The starting design is a nanobody modelled against TusD, a subunit of a sulfurtransferase complex from Gammaproteobacteria. Its framework and CDR2 rest on a target helix, while CDR3 runs alongside a neighbouring strand. Every structure and outcome here is a computed prediction, with no affinity measurement behind it.

Target: MRFALLVTAAPDQEAAFLAWRFADAALAEGHEIVRVFFAGAGVAHGNLLSTPPRDETPLTARWQRLQEEHDIELVVCVAAALRRGVVDDLNARSWELPAANLAVGFLISGLGQLAEAQLEADRLVTFPG

Starting design: QVQLVETGGGLVQAGGSLRLSCAASGNLDGLLSQGWYRQAPGKQRELVAAISADGNTVYADSVQGRFTISRDNAKNAVYLQMNSLTPEDTAVYFCNALLQPDPGSGILTSYWGQGTQVTVSS

A model of the two together, with the target as the first chain:
């Protein structure tokens, strides 16, 4: 079965960990995760500077590992990302910012990737904050 | 439940224009996006244009600059203005709505219309 995920929970919220657990378990069972959308507070998953205390799960790194191993498209919503200070090289130059902080394996995109997911996935599942 | 009804399809000469309409009825609470998709004979259904609940738009590369999606919230209607049509635009066009589930559901729901035929002759 092919899944697409919408994650609006912030990395420090329980639903964010559940989203990663769902993806990891689905892949272990032979399903596919076509695309994961991080929107709202969830865009923080794409911030390479997200460094939780040692006793918390480093979800950015967990998602990066899944992306490397399973060809998962990790998408950070452009509007929410810019509003929350998550920027790629293109946006950093366009807004004349001193640096970009998008973690490797994530991409900034928007509505088109969500609209395409309706054709590519069998189930769309949401993990709200 | 949401029901989507497309109108405005038909036969048109190359270089011509058509305007498609999609009327939505039912409960639209949690609407994330609406859009137009098309399927030509022997091809897979593809995105043509989408509009978010906030009014942001996106277009397929093949229609950029020729097609315009818009929404009339008072009428719960979505439109596709198609200009400079070519025979490669010939397809069945489908209206779509994507809703966020209520708080008790973890599944987003896609609704589709029955489709309207657009035929562009040379």
């Amino acid at each position: 079965m092919r899944f697409a995920l919408l994650v609006t929970a912030a990395p420090d919220q329980e639903a964010a960990f559940l989203a990663w657990r769902f993806a990891d378990a689905a892949l272990a069972e032979g399903h596919e995760i076509v695309r994961v959308f991080f929107a709202g507070a969830g865009v923080a998953h794409g911030n390479l500077l997200s460094t939780p205390p040692r006793d918390e799960t480093p979800l950015t790194a967990r998602w990066q590992r899944l992306q490397e191993e399973h060809d998962i498209e990790l998408v950070v919503c452009v509007a929410a990302a810019l509003r929350r200070g998550v920027v790629d090289d293109l946006n950093a130059r366009s807004w004349e910012l001193p640096a970009a902080n998008l973690a490797v394996g994530f991409l900034i995109s928007g509505l088109g990737q969500l609209a395409e997911a309706q054709l590519e996935a069998d189930r769309l599942v949401t993990f709200p904050g | 439940q949401v029901q989507l009804v497309e109108t405005g399809g038909g036969l048109v000469q190359a270089g011509g224009s058509l305007r498609l309409s999609c009327a939505a009825s039912g409960n639209l609470d949690g609407l994330l996006s609406q859009g137009w998709y098309r399927q030509a004979p022997g091809k897979q259904r593809e995105l043509v244009a989408a509009i978010s609940a906030d009014g942001n738009t996106v277009y397929a590369d093949s229609v950029q600059g020729r097609f315009t999606i818009s929404r009339d919230n008072a009428k719960n209607a979505v439109y596709l203005q198609m200009n400079s049509l070519t025979p490669e635009d010939t397809a069945v066009y489908f209206c779509n709505a994507l809703l966020q589930p209520d708080p008790g559901s973890g599944i987003l729901t896609s609704y589709w219309g029955q489709g309207t035929q657009v035929t562009v002759s040379s």

Numbering is sequential along each chain, with no antibody scheme. Binder L47, V58, R45 and W112 cover the helix from target L111 to L119, and binder Y37, N96 and S110 hydrogen-bond to target Q118. Binder G106 and L108 pair with the backbone of target T126 and L124. Each variant is compared with its parent, the best design so far, and substitutions are always in the binder.

Problem: Rate G106L with I107E as positive, negative or null for predicted affinity.

Solution: Positive, most likely. In CDR3, I107 only grazed target L124, whereas E107 forms a salt bridge with target R123. Position 106 keeps its backbone hydrogen bond to target T126. The charge pair is a plausible cause, though the substitutions are not separated. This variant becomes the parent.

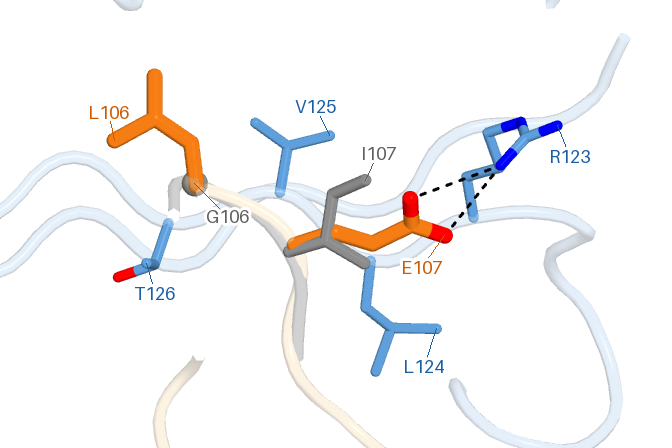
G106L and I107E beside target R123 to T126, with old side chains gray, new ones orange and target residues blue. Throughout, dashed lines are the polar contacts of just the one model drawn; the description keeps to bonds found in a majority of the models.

Problem: Is the I51V, E107K variant predicted to improve on the parent?

Solution: No, it is a long step backward. No reliable pose emerges, so its contacts cannot be read. I51, in CDR2, was marginal to the interface, but lysine at 107 would replace the salt bridge with a like charge facing target R123, making repulsion the likelier explanation.

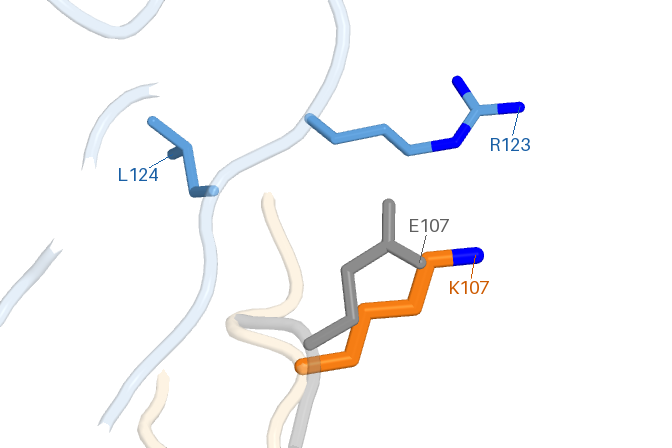
E107K beside target R123 and L124.

Problem: True or false: S33L weakens predicted binding.

Solution: False, it strengthens it. This CDR1 serine scarcely reached target L111 and Q118, while leucine nestles against target L111, L114 and A115. It probably buries a nonpolar patch of helix that serine left uncovered. S33L joins the parent.

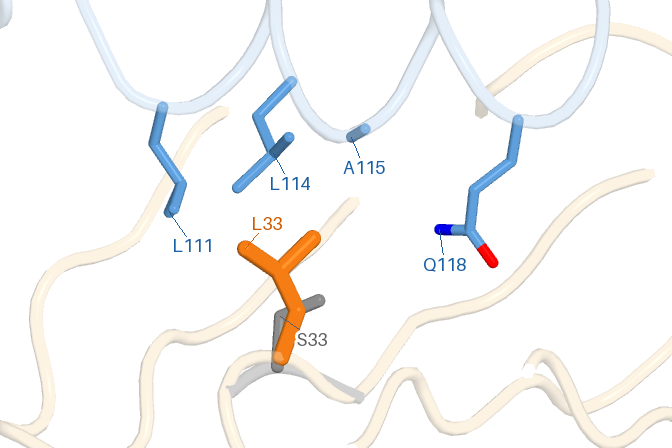
S33L with target L111, L114, A115 and Q118.

Problem: Does N56D sacrifice predicted binding strength?

Solution: No, strength is roughly preserved. Either residue at this CDR2 position only brushes target L111, so the new charge apparently has little to act on. The parent stays.

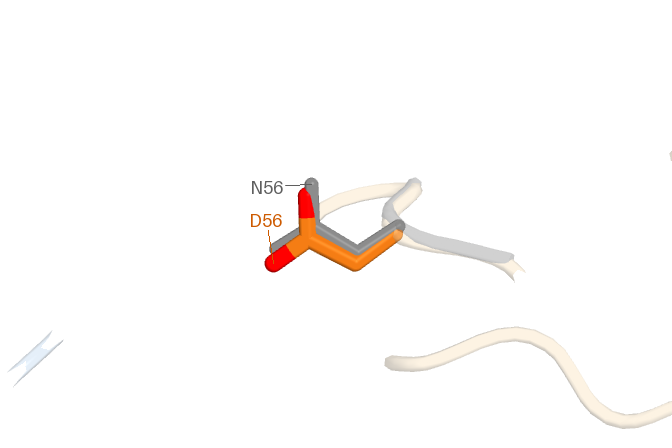
N56D, with no target residue near enough to draw.

Problem: How would you rate L33I with N56D for predicted affinity?

Solution: Null, most likely. Isoleucine meets target L111, L114 and A115 just as leucine does, and D56 remains peripheral. Since N56D alone made little difference, the patch seems to accept either isomer. The parent keeps L33.

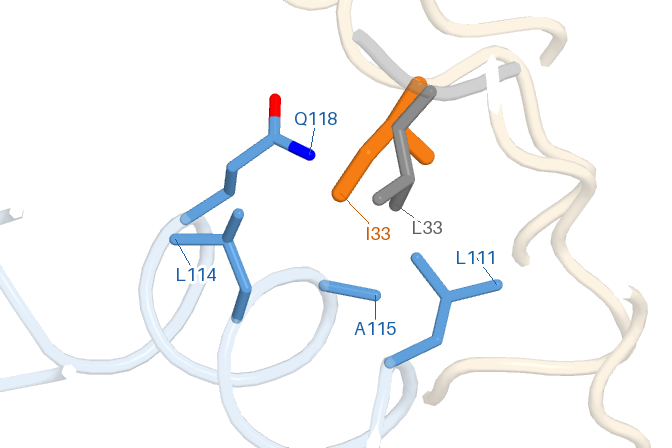
L33I with target L111, L114, A115 and Q118.

Problem: Should we expect L98F with L106F to improve on the parent?

Solution: No, expect a step backward. In CDR3, F98 still lies against target L114, Q118 and L124, and F106 retains the backbone bond to target T126. The rings may fit less comfortably, but the unchanged contacts do not explain the loss.

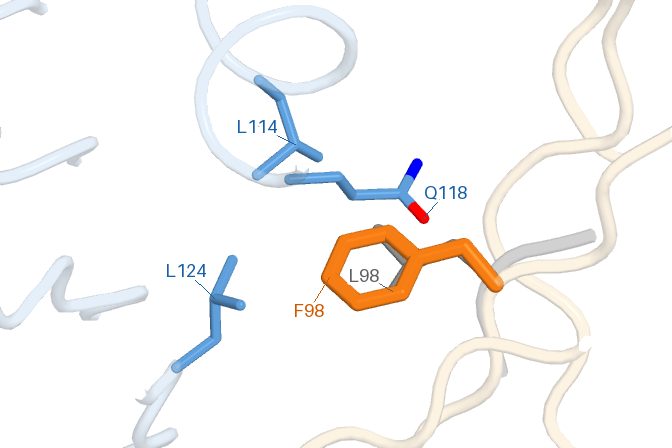
L98F with target L114, Q118 and L124.

Problem: True or false: L98V with S110K makes a weaker binder in the model.

Solution: True, much weaker. The shorter V98 loses target L114 and L124, keeping only Q118. Lysine at CDR3 position 110 trades a hydrogen bond to target Q118 for contact with L124. Binder L33 and L108 also lose target L114 and L6, respectively, suggesting a wider loosening.

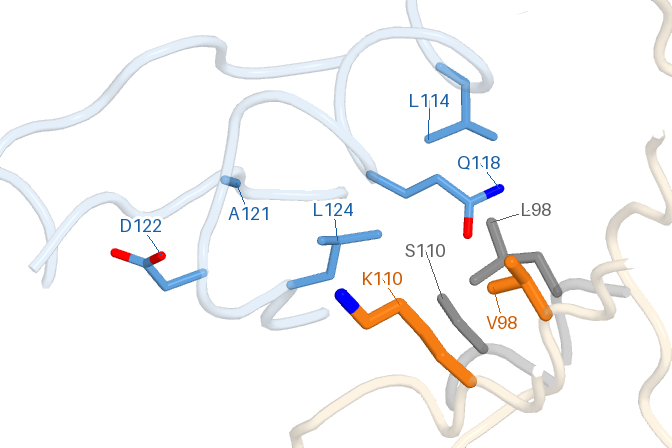
L98V and S110K with target L114, Q118, D122 and L124.

Problem: Does L33A cost any predicted strength?

Solution: Yes, strength is sacrificed. Alanine gives up target L114 and A115 and hardly reaches L111. Taken with serine, leucine and isoleucine, this suggests that the position needs nonpolar bulk, and a methyl group is too little.

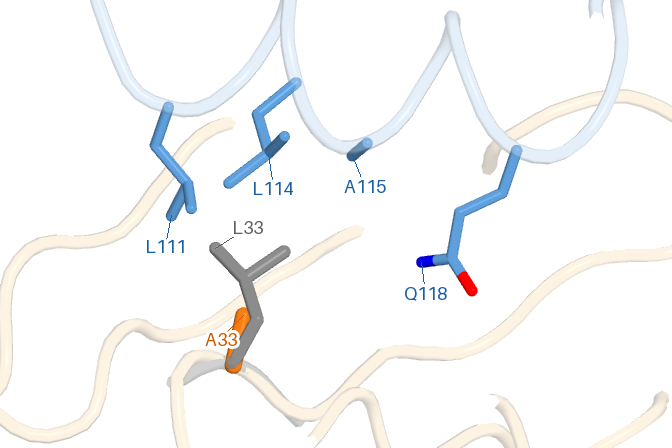
L33A with target L111, L114, A115 and Q118.

Problem: Rate S52E for its predicted effect on affinity.

Solution: Null, most likely. Serine and glutamate both touch target L111 from CDR2. The carboxylate finds no partner and may simply face solvent. The parent is unchanged.

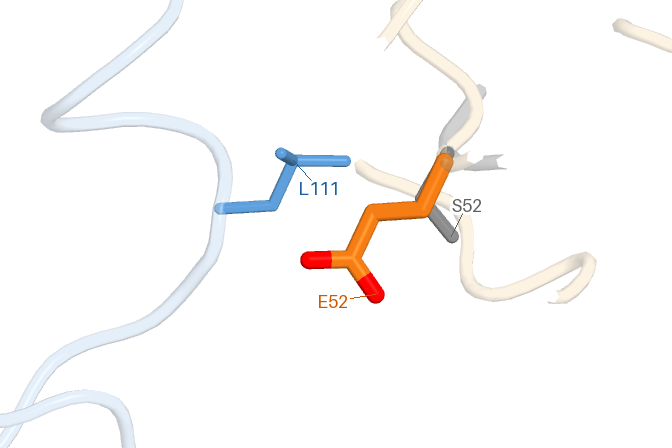
S52E beside target L111.

Problem: Is V58L with S110R predicted to be an improvement?

Solution: No, a step backward. In CDR2, L58 keeps target G112 but loses L111. R110 replaces serine's bond to target Q118 with bonds to the backbone of Q118 and D122, and reaches L124. Meanwhile binder L98 loses target L124, and binder W112 loses target L119. The long arginine may gain its bonds at its neighbours' expense.

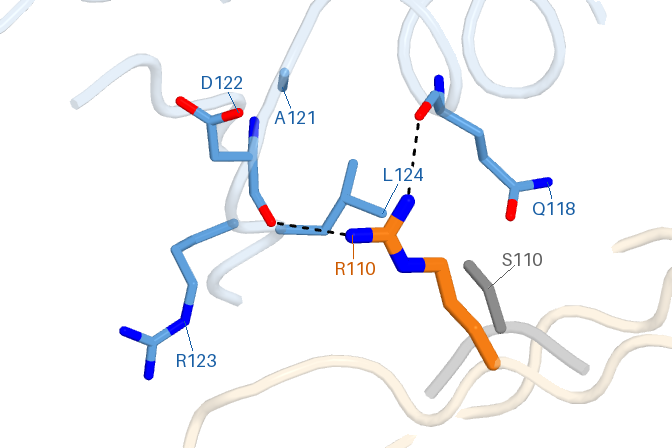
S110R with target Q118, D122 and L124.

Problem: True or false: N96G with L106R lowers predicted affinity.

Solution: True, it falls. Glycine removes CDR3 residue 96's hydrogen bond to target Q118, and binder S110 loses its own. New backbone bonds, from binder A97 to target Q118 and from R106 to the main chain of target T126, apparently fail to compensate.

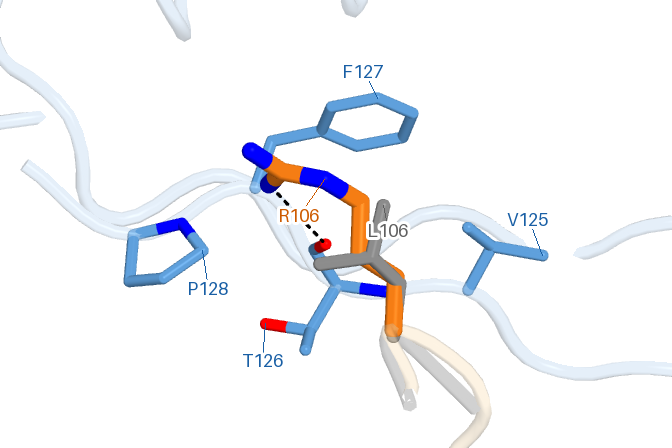
L106R beside target V125 to P128.

Problem: Does T57N with N96L sacrifice modelled binding strength?

Solution: Yes, it does. CDR2 position 57 loses a faint contact with target L111. L96 touches target Q118 but cannot hydrogen-bond through its side chain, and binder Y37 loses its bond to Q118 too. That glutamine probably needs polar partners.

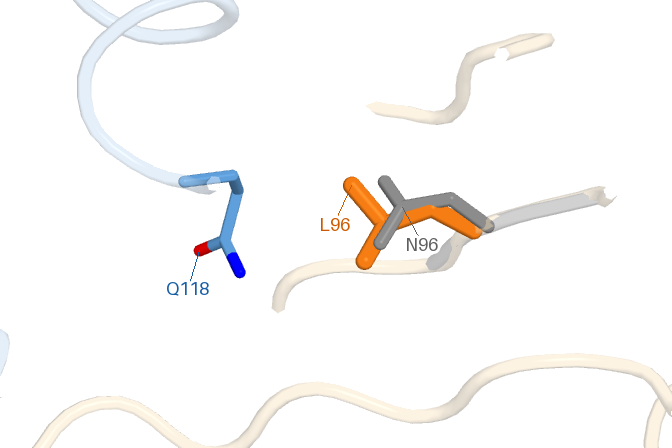
N96L beside target Q118.

Problem: Is N96Y with L108M positive, negative or null for predicted affinity?

Solution: Strongly negative, most likely. Y96 contacts target Q118 without the hydrogen bond. In CDR3, M108 keeps leucine's contacts and adds target V125, while binder L106 gains target V125 and F127. However, binder L33 and L98 lose target L114, and L98 loses Q118. The bulky tyrosine may disturb the fit against the helix.

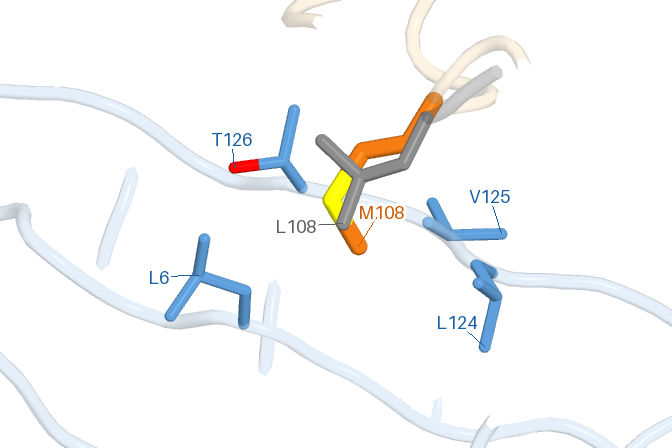
L108M with target L6, L124, V125 and T126.

Problem: Is the I51G, L108S variant expected to beat the parent?

Solution: No, it falls far behind. S108 keeps the backbone pairing with target L124 and hydrogen-bonds to T126, but no longer reaches L6. Position 51 stays marginal, and binder L47 loses target E116. Lost nonpolar burial could be responsible, as could glycine destabilizing the base of CDR2.

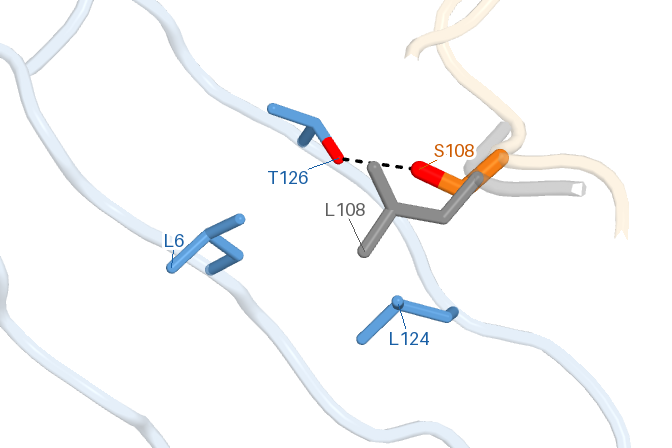
L108S with target L6, L124 and T126.

Problem: True or false: N96S with L108Y is predicted to bind more weakly.

Solution: True, far more weakly. Y108 keeps leucine's partners, but the short S96 no longer bonds to target Q118, nor does binder S110. Binder P101 also slips off target T126. Weakened bonding around Q118 is a recurring suspect, though the tyrosine may contribute.

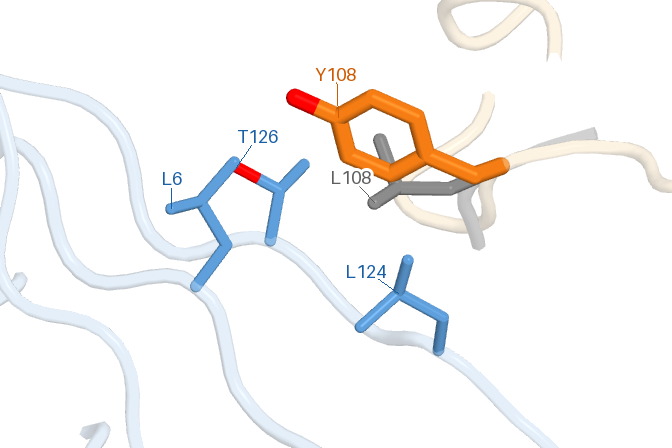
L108Y with target L6, L124 and T126.

Problem: Does L32I with Q100R sacrifice predicted strength?

Solution: No, strength improves. In CDR1, I32 settles against target L6, which leucine only grazed. In CDR3, Q100 had no stable contact, whereas R100 lies against target T126 as binder P101 leaves it. Binder L106 also gains target V125 and F127. Fuller coverage of the strands may explain the gain, and both substitutions enter the parent.

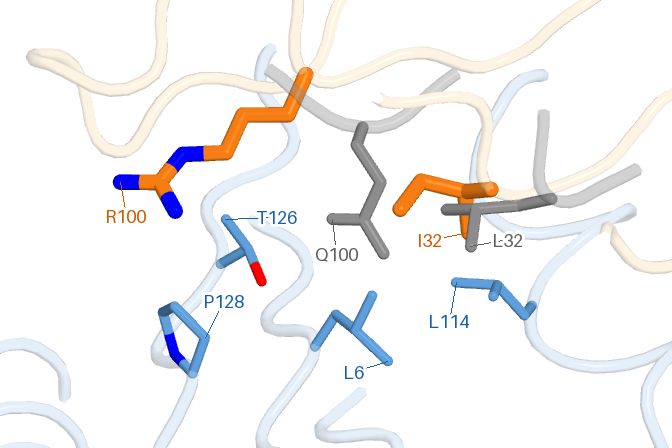
L32I and Q100R with target L6, L114, T126 and P128.

Problem: Rate L98Y with L106H for predicted affinity.

Solution: Strongly negative, most likely. Y98 keeps target Q118 and L124. H106 retains target F127 and adds a bond to the T126 backbone, but loses V125. These modest changes hardly explain so large a drop, although a ring at 98 has accompanied a loss before.

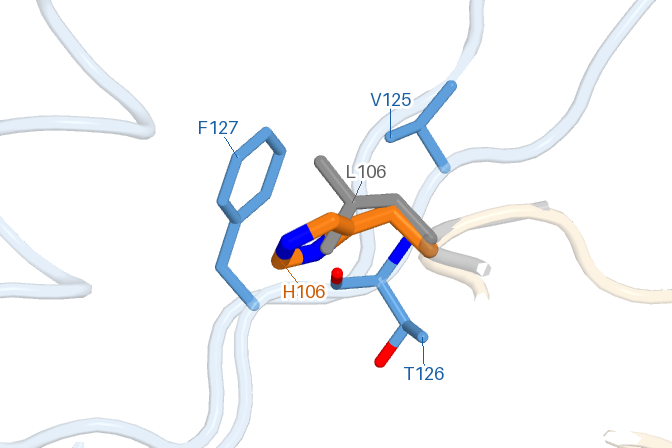
L106H beside target V125, T126 and F127.

Problem: Is L33V with L108Q predicted to improve on the parent?

Solution: No, it is much worse. V33 touches target L111 instead of L114 and A115. Q108 loses all of leucine's contacts, including the backbone pairing. Binder L106 loses its bond to target T126, R100 yields that residue to P101, and E107 loses its salt bridge. CDR3 appears to peel away, plausibly because polar glutamine suits this nonpolar site poorly.

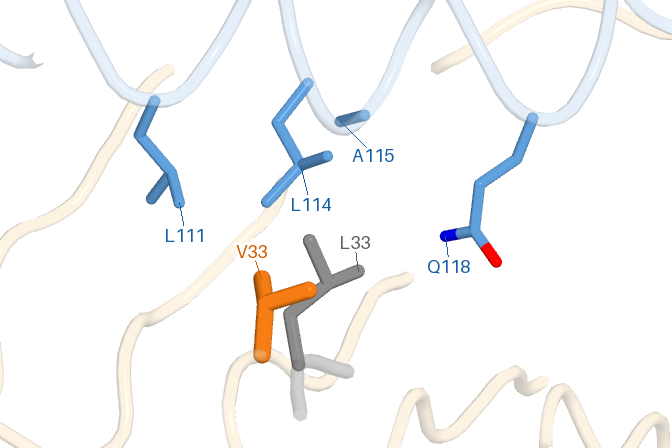
L33V with target L111, L114, A115 and Q118.

The best design overall carries L32I, S33L, Q100R, G106L and I107E. It is predicted to bind far better than the start, with a confidently modelled interface.

Final design: QVQLVETGGGLVQAGGSLRLSCAASGNLDGLILQGWYRQAPGKQRELVAAISADGNTVYADSVQGRFTISRDNAKNAVYLQMNSLTPEDTAVYFCNALLRPDPGSLELTSYWGQGTQVTVSS

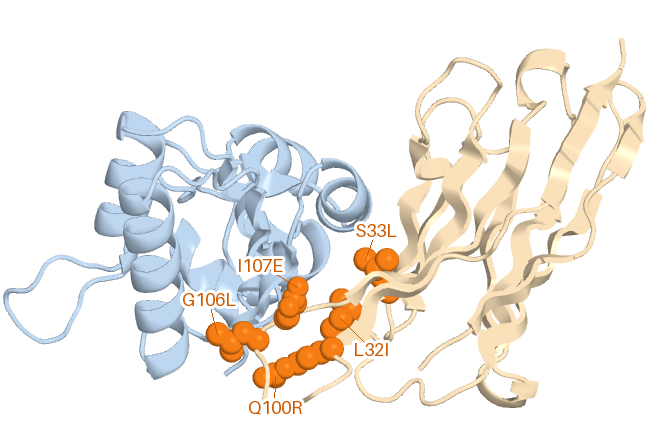
The final complex, with the target pale blue, the binder pale orange and side chains that differ from the start as orange spheres.

What does this target want from a binder? Along its helix, the predictions favor leucine or isoleucine at binder 33, with the framework covering target A115 and L119. They favor keeping Y37, N96 and S110 as hydrogen-bond partners for target Q118. Along its strands, they favor backbone pairing through L106 and L108, aliphatic side chains at 32, 98 and 108, R100 against target T126, and glutamate at 107 facing target R123. Binder positions 52 and 56 tolerate an acidic residue.

The predictions disfavor alanine or serine at 33. Judging from paired substitutions, where blame is less certain, they also discourage lysine at 107, rings or valine at 98, long basic residues at 110, and replacing N96 or L108.